Changing a nanobody step by step against a PqqD family protein

The target is a PqqD family protein from Pseudomonadota, possibly one domain of it.

Target sequence: MEQLFRRSGDIFAAPLDESVLLLNAETGRYHGLNGVAARIWEMLEQPVGEAELVSGLVAEFDVTPEECRREVSAFLTHLRDRGLLSAE

Starting nanobody: QVQLVESGGGLVQVGGSLRLSCVVSGSVSSKYTIGWYRQAPGKRREMVADITSDGFMTYAGSVKGRFTISRDNAKKTSYLQMNNVKPEDTGVYYCRLESGNDYWGQGTQVTVSS

Backbone model:
Amino acid sequence: MEQLFRRSGDIFAAPLDESVLLLNAETGRYHGLNGVAARIWEMLEQPVGEAELVSGLVAEFDVTPEECRREVSAFLTHLRDRGLLSAE
Amino acid sequence: QVQLVESGGGLVQVGGSLRLSCVVSGSVSSKYTIGWYRQAPGKRREMVADITSDGFMTYAGSVKGRFTISRDNAKKTSYLQMNNVKPEDTGVYYCRLESGNDYWGQGTQVTVSS
């Protein structure tokens, strides 16, 4: 059974030139996302598993599935550590 | 052994600008998060900004729109561009590298004067 990842409920997004700027209202911190990171955040609008994230990104970007899995896993960890993913 | 050296600190007038640099030396992969923290007299060390190897940037709310973090992986260097500085930005600024282990530099003093 695959774990699903979902956004924290207190995150607001705004476009910033070629990036996405996230505000975490609970922590008061700002996060800048670009490229693949912005795409992953977009996919997290609905709860989604790591395998689906990898599959979607491989279809859109020039990356091997193995490389993509490593990058997605690391990025999800970064999001969790910064309170951007739900604890659930 | 991994070593972090901060530079660029000093005296700056309110509203002015200053650029801090952190050079990483030693054996470390490009897969590290590097960040800037600061400690004002009588306060605990607080996060200012960090940037992951894939370019994911995080900023404290107190520096919104005024500071920009960047990194040059070829030079193993992180920069903190400080603009429109305020008196509350005064403190010792530390570079931090996270790559499985946690490394800190010795810090560089920034003093904002009116």

Every structure and binding outcome here comes from computation rather than experiment.

Step 1 made two changes in the binder's CDR2, M57H and T58H (numbered sequentially along the chain). The verdict on the pair was reduced predicted binding. Neither the starting nanobody nor this variant could be placed reliably on the target, so there were no contacts to explain the drop. The starting design remained the current lead.

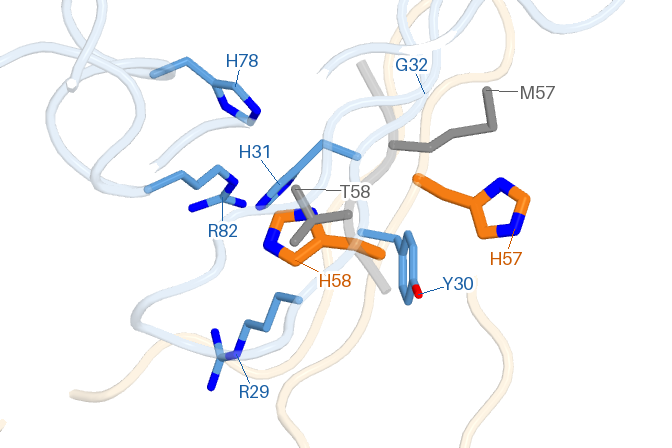
M57H and T58H near target residues including His31, Gly32 and Arg82, with old side chains in gray, new ones in orange and the target's in blue. These views use one predicted model apiece and draw its polar contacts as dashes; the text counts only contacts that most of the models share.

Step 2 was D54T, also in CDR2. Taken on its own, it appeared to favor binding in the model. A credible complex now emerged, with binder Thr54 lying against the target's helical residues Ala74 and His78 and hydrogen bonding to His78. Threonine drops aspartate's charge and offers both a hydroxyl and a methyl group, which probably suited this partly polar, partly greasy surface. D54T was carried forward.

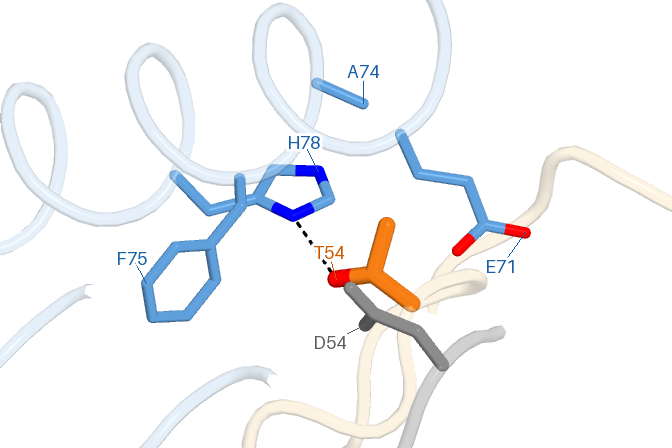
D54T with target Glu71, Ala74, Phe75 and His78.

Step 3 tried T58D in CDR2. In this binder, the change sharply reduced predicted binding. Binder Thr58 had rested against Arg29 and His31 on a target strand and hydrogen bonded to target His31 and Arg82. With aspartate there, the model lost any dependable placement. Nearby arginines might seem to invite an acid, but threonine's shape and hydroxyl apparently mattered more. The change was dropped.

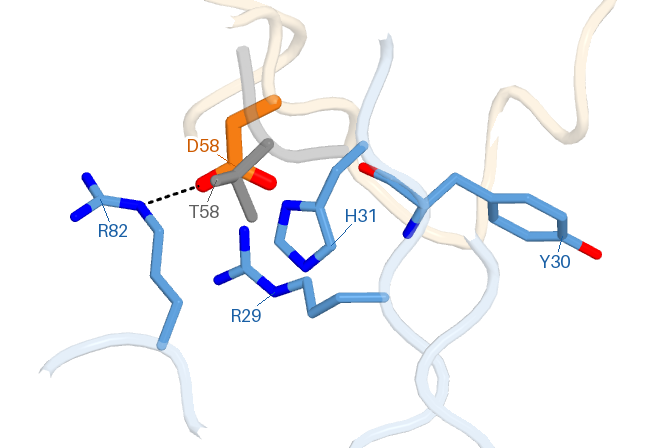
T58D with target Arg29, Tyr30, His31 and Arg82.

Step 4 combined S30N in CDR1 with G55L in CDR2. Following these changes, the complex was predicted to be more stable. Binder position 30 had no lasting contact with the target before or after, and position 55 only grazed target Gly32 and Asn34 as either glycine or leucine. The contacts did not explain the gain, and neither change could be credited alone. Both joined the current lead.

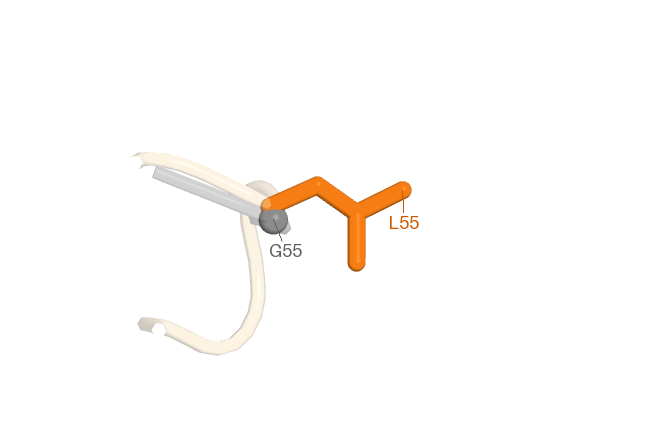
G55L, with no target residue near enough to be drawn.

Step 5 paired F56L in CDR2 with S99Y in CDR3. The verdict was greatly improved predicted binding. Binder Phe56 had touched target His31, Leu33, Phe75, His78, Leu79, Arg82 and Leu84, a largely hydrophobic patch where strand and helix meet. Leu56 kept to Leu33, His78, Leu79 and Leu84. Binder position 99 made no persistent contact either way, and a backbone hydrogen bond from binder Gly61 to target Gly28 disappeared.

The design therefore improved while shedding contacts. Leucine may have fitted the patch more comfortably than the rigid ring, but an indirect effect of Tyr99 could not be excluded. Both changes were kept.

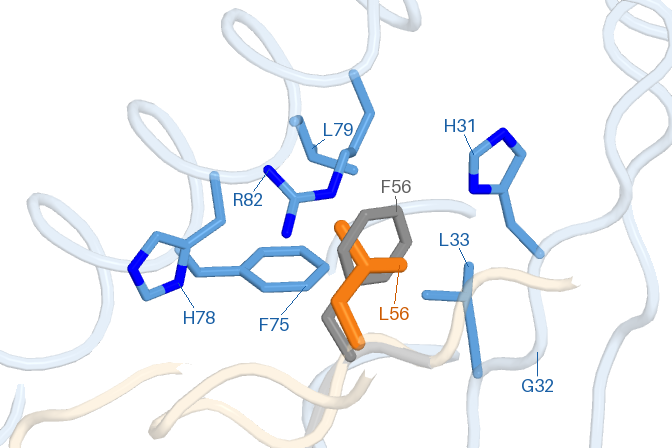
F56L among target residues including Leu33, Phe75, His78 and Leu79.

Step 6 was T54V. By itself, it appeared to disfavor modelled binding strongly. In the current lead, binder Thr54 touched target Ala74, Phe75 and His78 and hydrogen bonded to His78, whereas valine retained only Phe75. Binder Thr52 also lost its hydrogen bond to His78, and binder Lys31 its salt bridge to target Glu71, although Leu56 gained contact with target Arg82. Valine is nearly threonine's shape with a methyl replacing the hydroxyl, so that hydroxyl probably helped seat the loop on the helix. Thr54 stayed.

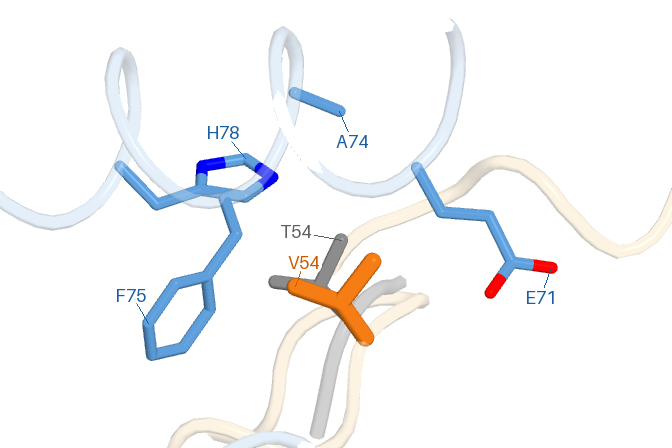
T54V with target Glu71, Ala74, Phe75 and His78.

Step 7 introduced M57E in CDR2. In this binder, it did not appreciably alter predicted binding. Both methionine and glutamate lay against target Gly32 and made a backbone-to-backbone hydrogen bond with it. An interaction through the main chain can survive a very different side chain, which likely explained the tolerance. The current lead kept Met57.

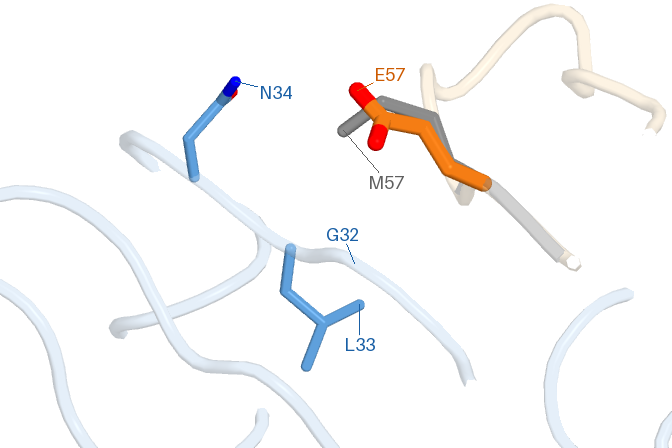
M57E beside target Gly32, Leu33 and Asn34.

Step 8 made the CDR2 changes T52E and T58L. Following them, the modelled complex was far less stable. Binder Thr52 had touched and hydrogen bonded to target His78, and Thr58 had done the same with target His31 while also contacting Arg29. The variant had no trustworthy docked arrangement. Replacing both small hydroxyl side chains with larger ones plausibly disturbed the helix and strand contacts together, though the blame could not be divided. Neither was kept.

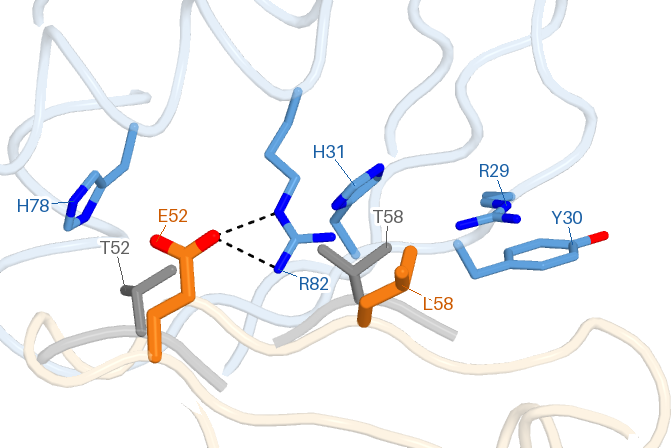
T52E and T58L with target Arg29, Tyr30, His31, His78 and Arg82.

Step 9 was L56V, and the verdict was essentially unchanged predicted binding. Valine held on to target Leu33 and Leu79, gave up His78 and Leu84, and picked up Phe75. The patch seemed able to accommodate a smaller aliphatic side chain by trading one contact for another. With no clear gain, Leu56 remained.

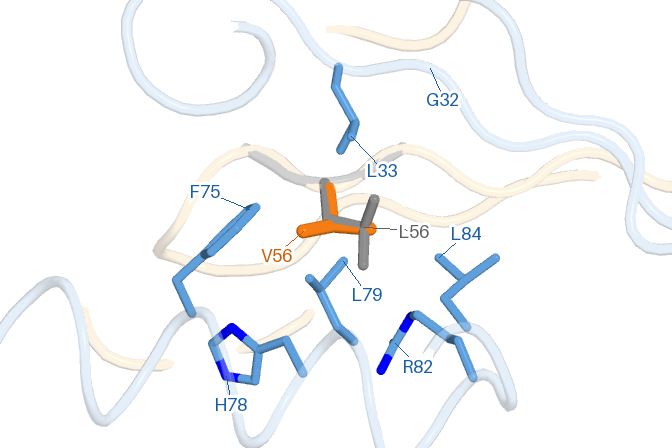
L56V among target residues including Leu33, Phe75, His78, Leu79 and Leu84.

Step 10 put two arginines into CDR2, S53R and Y59R. Taken as a pair, they appeared to disfavor computed binding heavily. Binder Ser53 had only brushed target His78, while Arg53 formed a salt bridge with target Glu71. However, binder Lys31 lost its own bridge to Glu71, so the glutamate had merely changed partners.

Binder Arg59 preserved the backbone hydrogen bond to target Tyr30 but lost the packing that Tyr59 had supplied, and Leu56 gained contact with target Arg82. Giving up an aromatic contact for no net salt bridge may have caused the drop. Both changes were discarded.

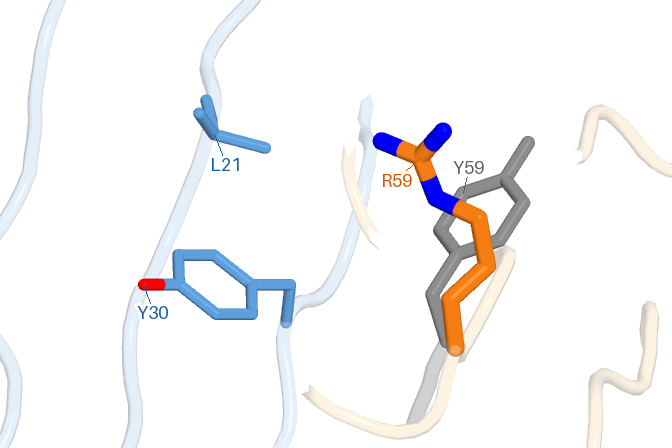
Y59R with target Leu21 and Tyr30.

Step 11 combined the reversion T54D with G100S in CDR3. In this binder, the pair reduced predicted binding. Asp54 still hydrogen bonded to target His78 and touched Phe75, but no longer nestled against Ala74 and His78. Binder Thr52 lost its hydrogen bond to His78, while Leu56 reached target Arg82. Binder position 100 had no sustained contact in either form. Together with step 2, this pointed to position 54 as the likelier cause, suggesting that a hydrogen bond there needed threonine's close fit as well. The current lead was unchanged.

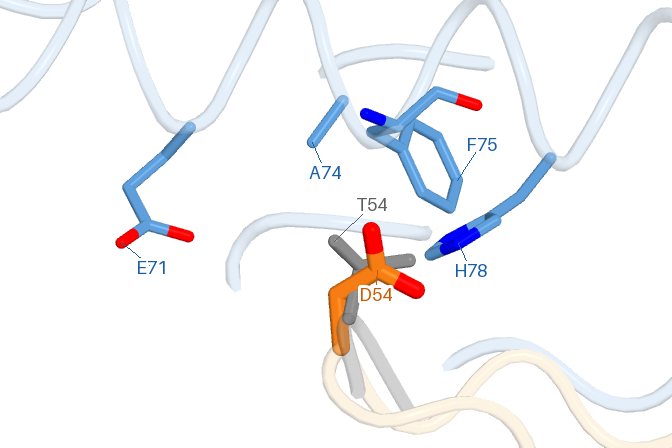
T54D with target Glu71, Ala74, Phe75 and His78.

Step 12 tried M57Y. Following this change, the complex was predicted to be about equally stable. Tyrosine kept the same contact and main-chain hydrogen bond with target Gly32, and binder Leu56 added a contact with target Arg82. Methionine, glutamate and tyrosine had now performed alike, supporting the idea that position 57 worked mainly through its backbone. Met57 was retained.

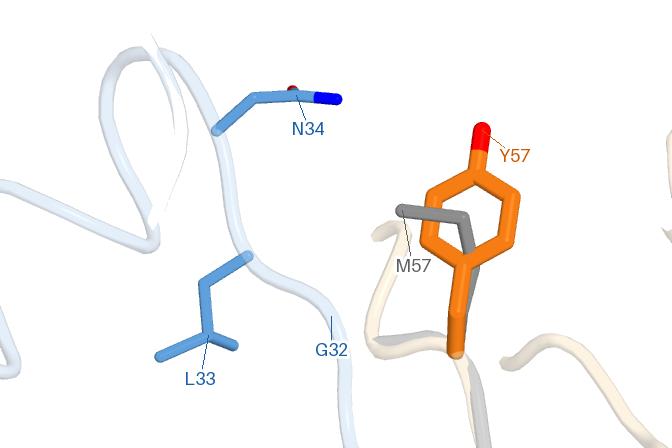
M57Y beside target Gly32, Leu33 and Asn34.

Step 13 paired T52I with T58Y. The verdict was much weaker predicted binding. The binder's threonines had hydrogen bonded to target His78 and His31, respectively, and without them the model again found no convincing placement. Isoleucine keeps threonine's branching but lacks its hydroxyl, while tyrosine carries a hydroxyl much farther out. A short polar side chain may have been needed at one or both sites. Both changes were rejected.

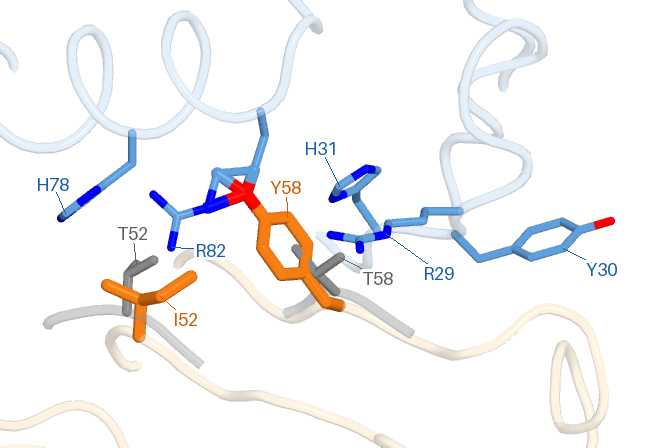
T52I and T58Y with target Arg29, Tyr30, His31, His78 and Arg82.

Step 14 made L56E and Y59W. Taken together, they appeared to disfavor binding strongly in the model. Binder Glu56 still touched target Leu33 but exchanged His78, Leu79 and Leu84 for Ala37 and Phe75. Trp59 preserved both the packing and the backbone hydrogen bond with target Tyr30.

Elsewhere, binder Gly61 regained its backbone bond to target Gly28, and binder Lys64 met target Leu21. On the helix side, binder Thr52 lost its bond to His78, and Thr54 came away from Ala74 and Phe75. A charge in the hydrophobic patch looked the likelier culprit, though this step could not separate the changes. Neither was carried forward.

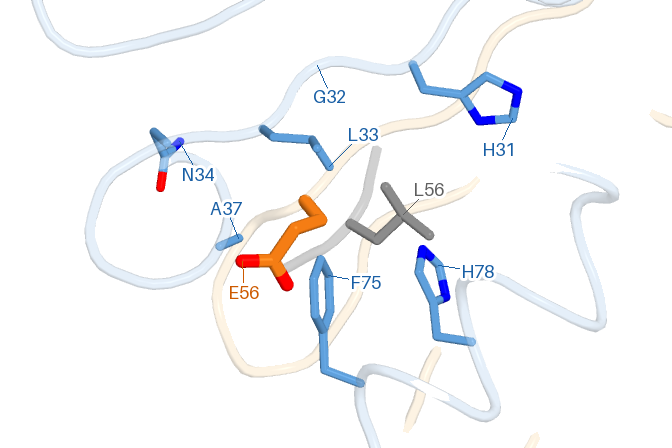
L56E among target residues including Leu33, Ala37, Phe75 and His78.

Step 15 tested L56E alone. In this binder, it severely reduced predicted binding. Where Leu56 had sat among target Leu33, His78, Leu79 and Leu84, glutamate left no reliable complex, presumably because burying a carboxylate among leucines is costly. L56E was thus enough to cause a large loss, while the effect of Y59W alone remained unknown. Leu56 stayed.

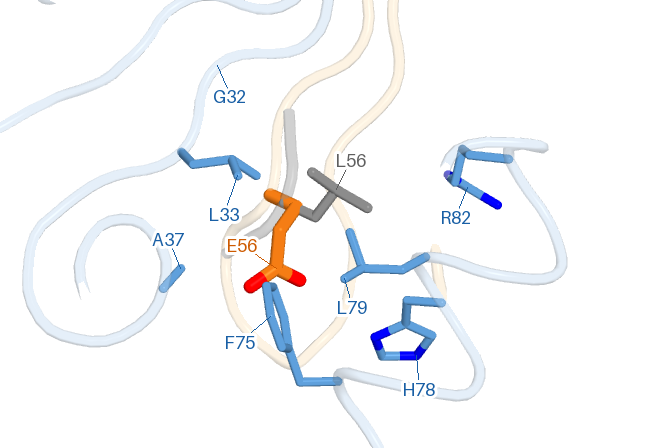
L56E with target residues including Leu33, Phe75, Leu79 and Arg82.

Step 16 combined S53G and Y59K. Following these changes, the computed complex was much less stable. Binder Gly53 lost serine's faint contact with target His78. Lys59, like arginine before it, kept the backbone bond to target Tyr30 without the packing. Binder Thr52 lost its hydrogen bond to His78, and Thr54 its contacts with target Ala74 and Phe75.

A new backbone bond from binder Leu55 to target Asn34, and new Leu56 contacts with target Phe75 and Arg82, did not compensate. The missing ring, a loop loosened by glycine, or both may have been responsible. The changes were dropped.

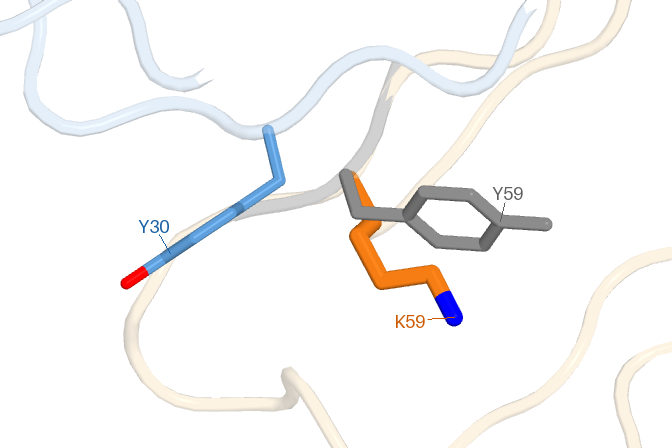
Y59K beside target Tyr30.

The best design overall came from step 5 and carried S30N, D54T, G55L, F56L and S99Y. It had a confidently modelled interface and far better predicted binding than the start.

Final sequence: QVQLVESGGGLVQVGGSLRLSCVVSGSVSNKYTIGWYRQAPGKRREMVADITSTLLMTYAGSVKGRFTISRDNAKKTSYLQMNNVKPEDTGVYYCRLEYGNDYWGQGTQVTVSS

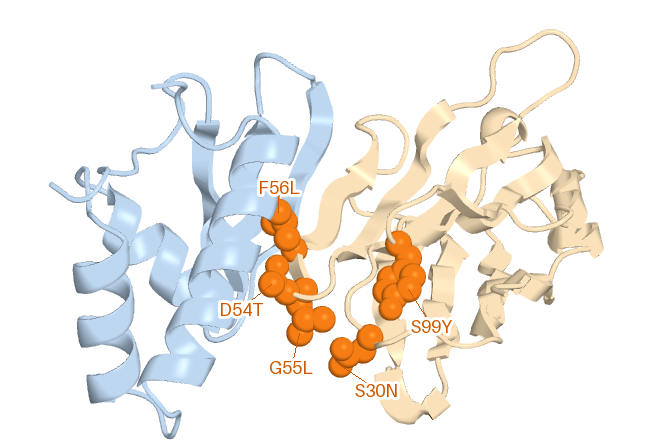
The whole final complex, with the target in pale blue, the binder in pale orange and the side chains that differ from the start as orange spheres.

The predictions favored a binder whose CDR2 spanned the target's strand and helix. Against the helix, they favored threonine at binder position 54, which combined a hydrogen bond to target His78 with a close fit and outperformed both valine and aspartate. Binder Thr52 also bonded to His78, while binder Lys31 and Asp50, never varied, formed salt bridges with target Glu71 and Arg82, respectively. In the hydrophobic patch around target Leu33 and Leu79, position 56 did best with an aliphatic side chain, either leucine or valine.

Along the strand, the predictions favored keeping binder Thr58 against target Arg29 and His31, and probably an aromatic residue at 59 against target Tyr30, which framework Lys64 also touched. Position 57 bonded through its backbone and accepted glutamate or tyrosine. The clearest things to avoid were an acid at 56 or 58 and the loss of the hydroxyl at 54. Larger residues at 52 and 58, and basic ones at 59, also fared poorly, though only ever as part of paired changes.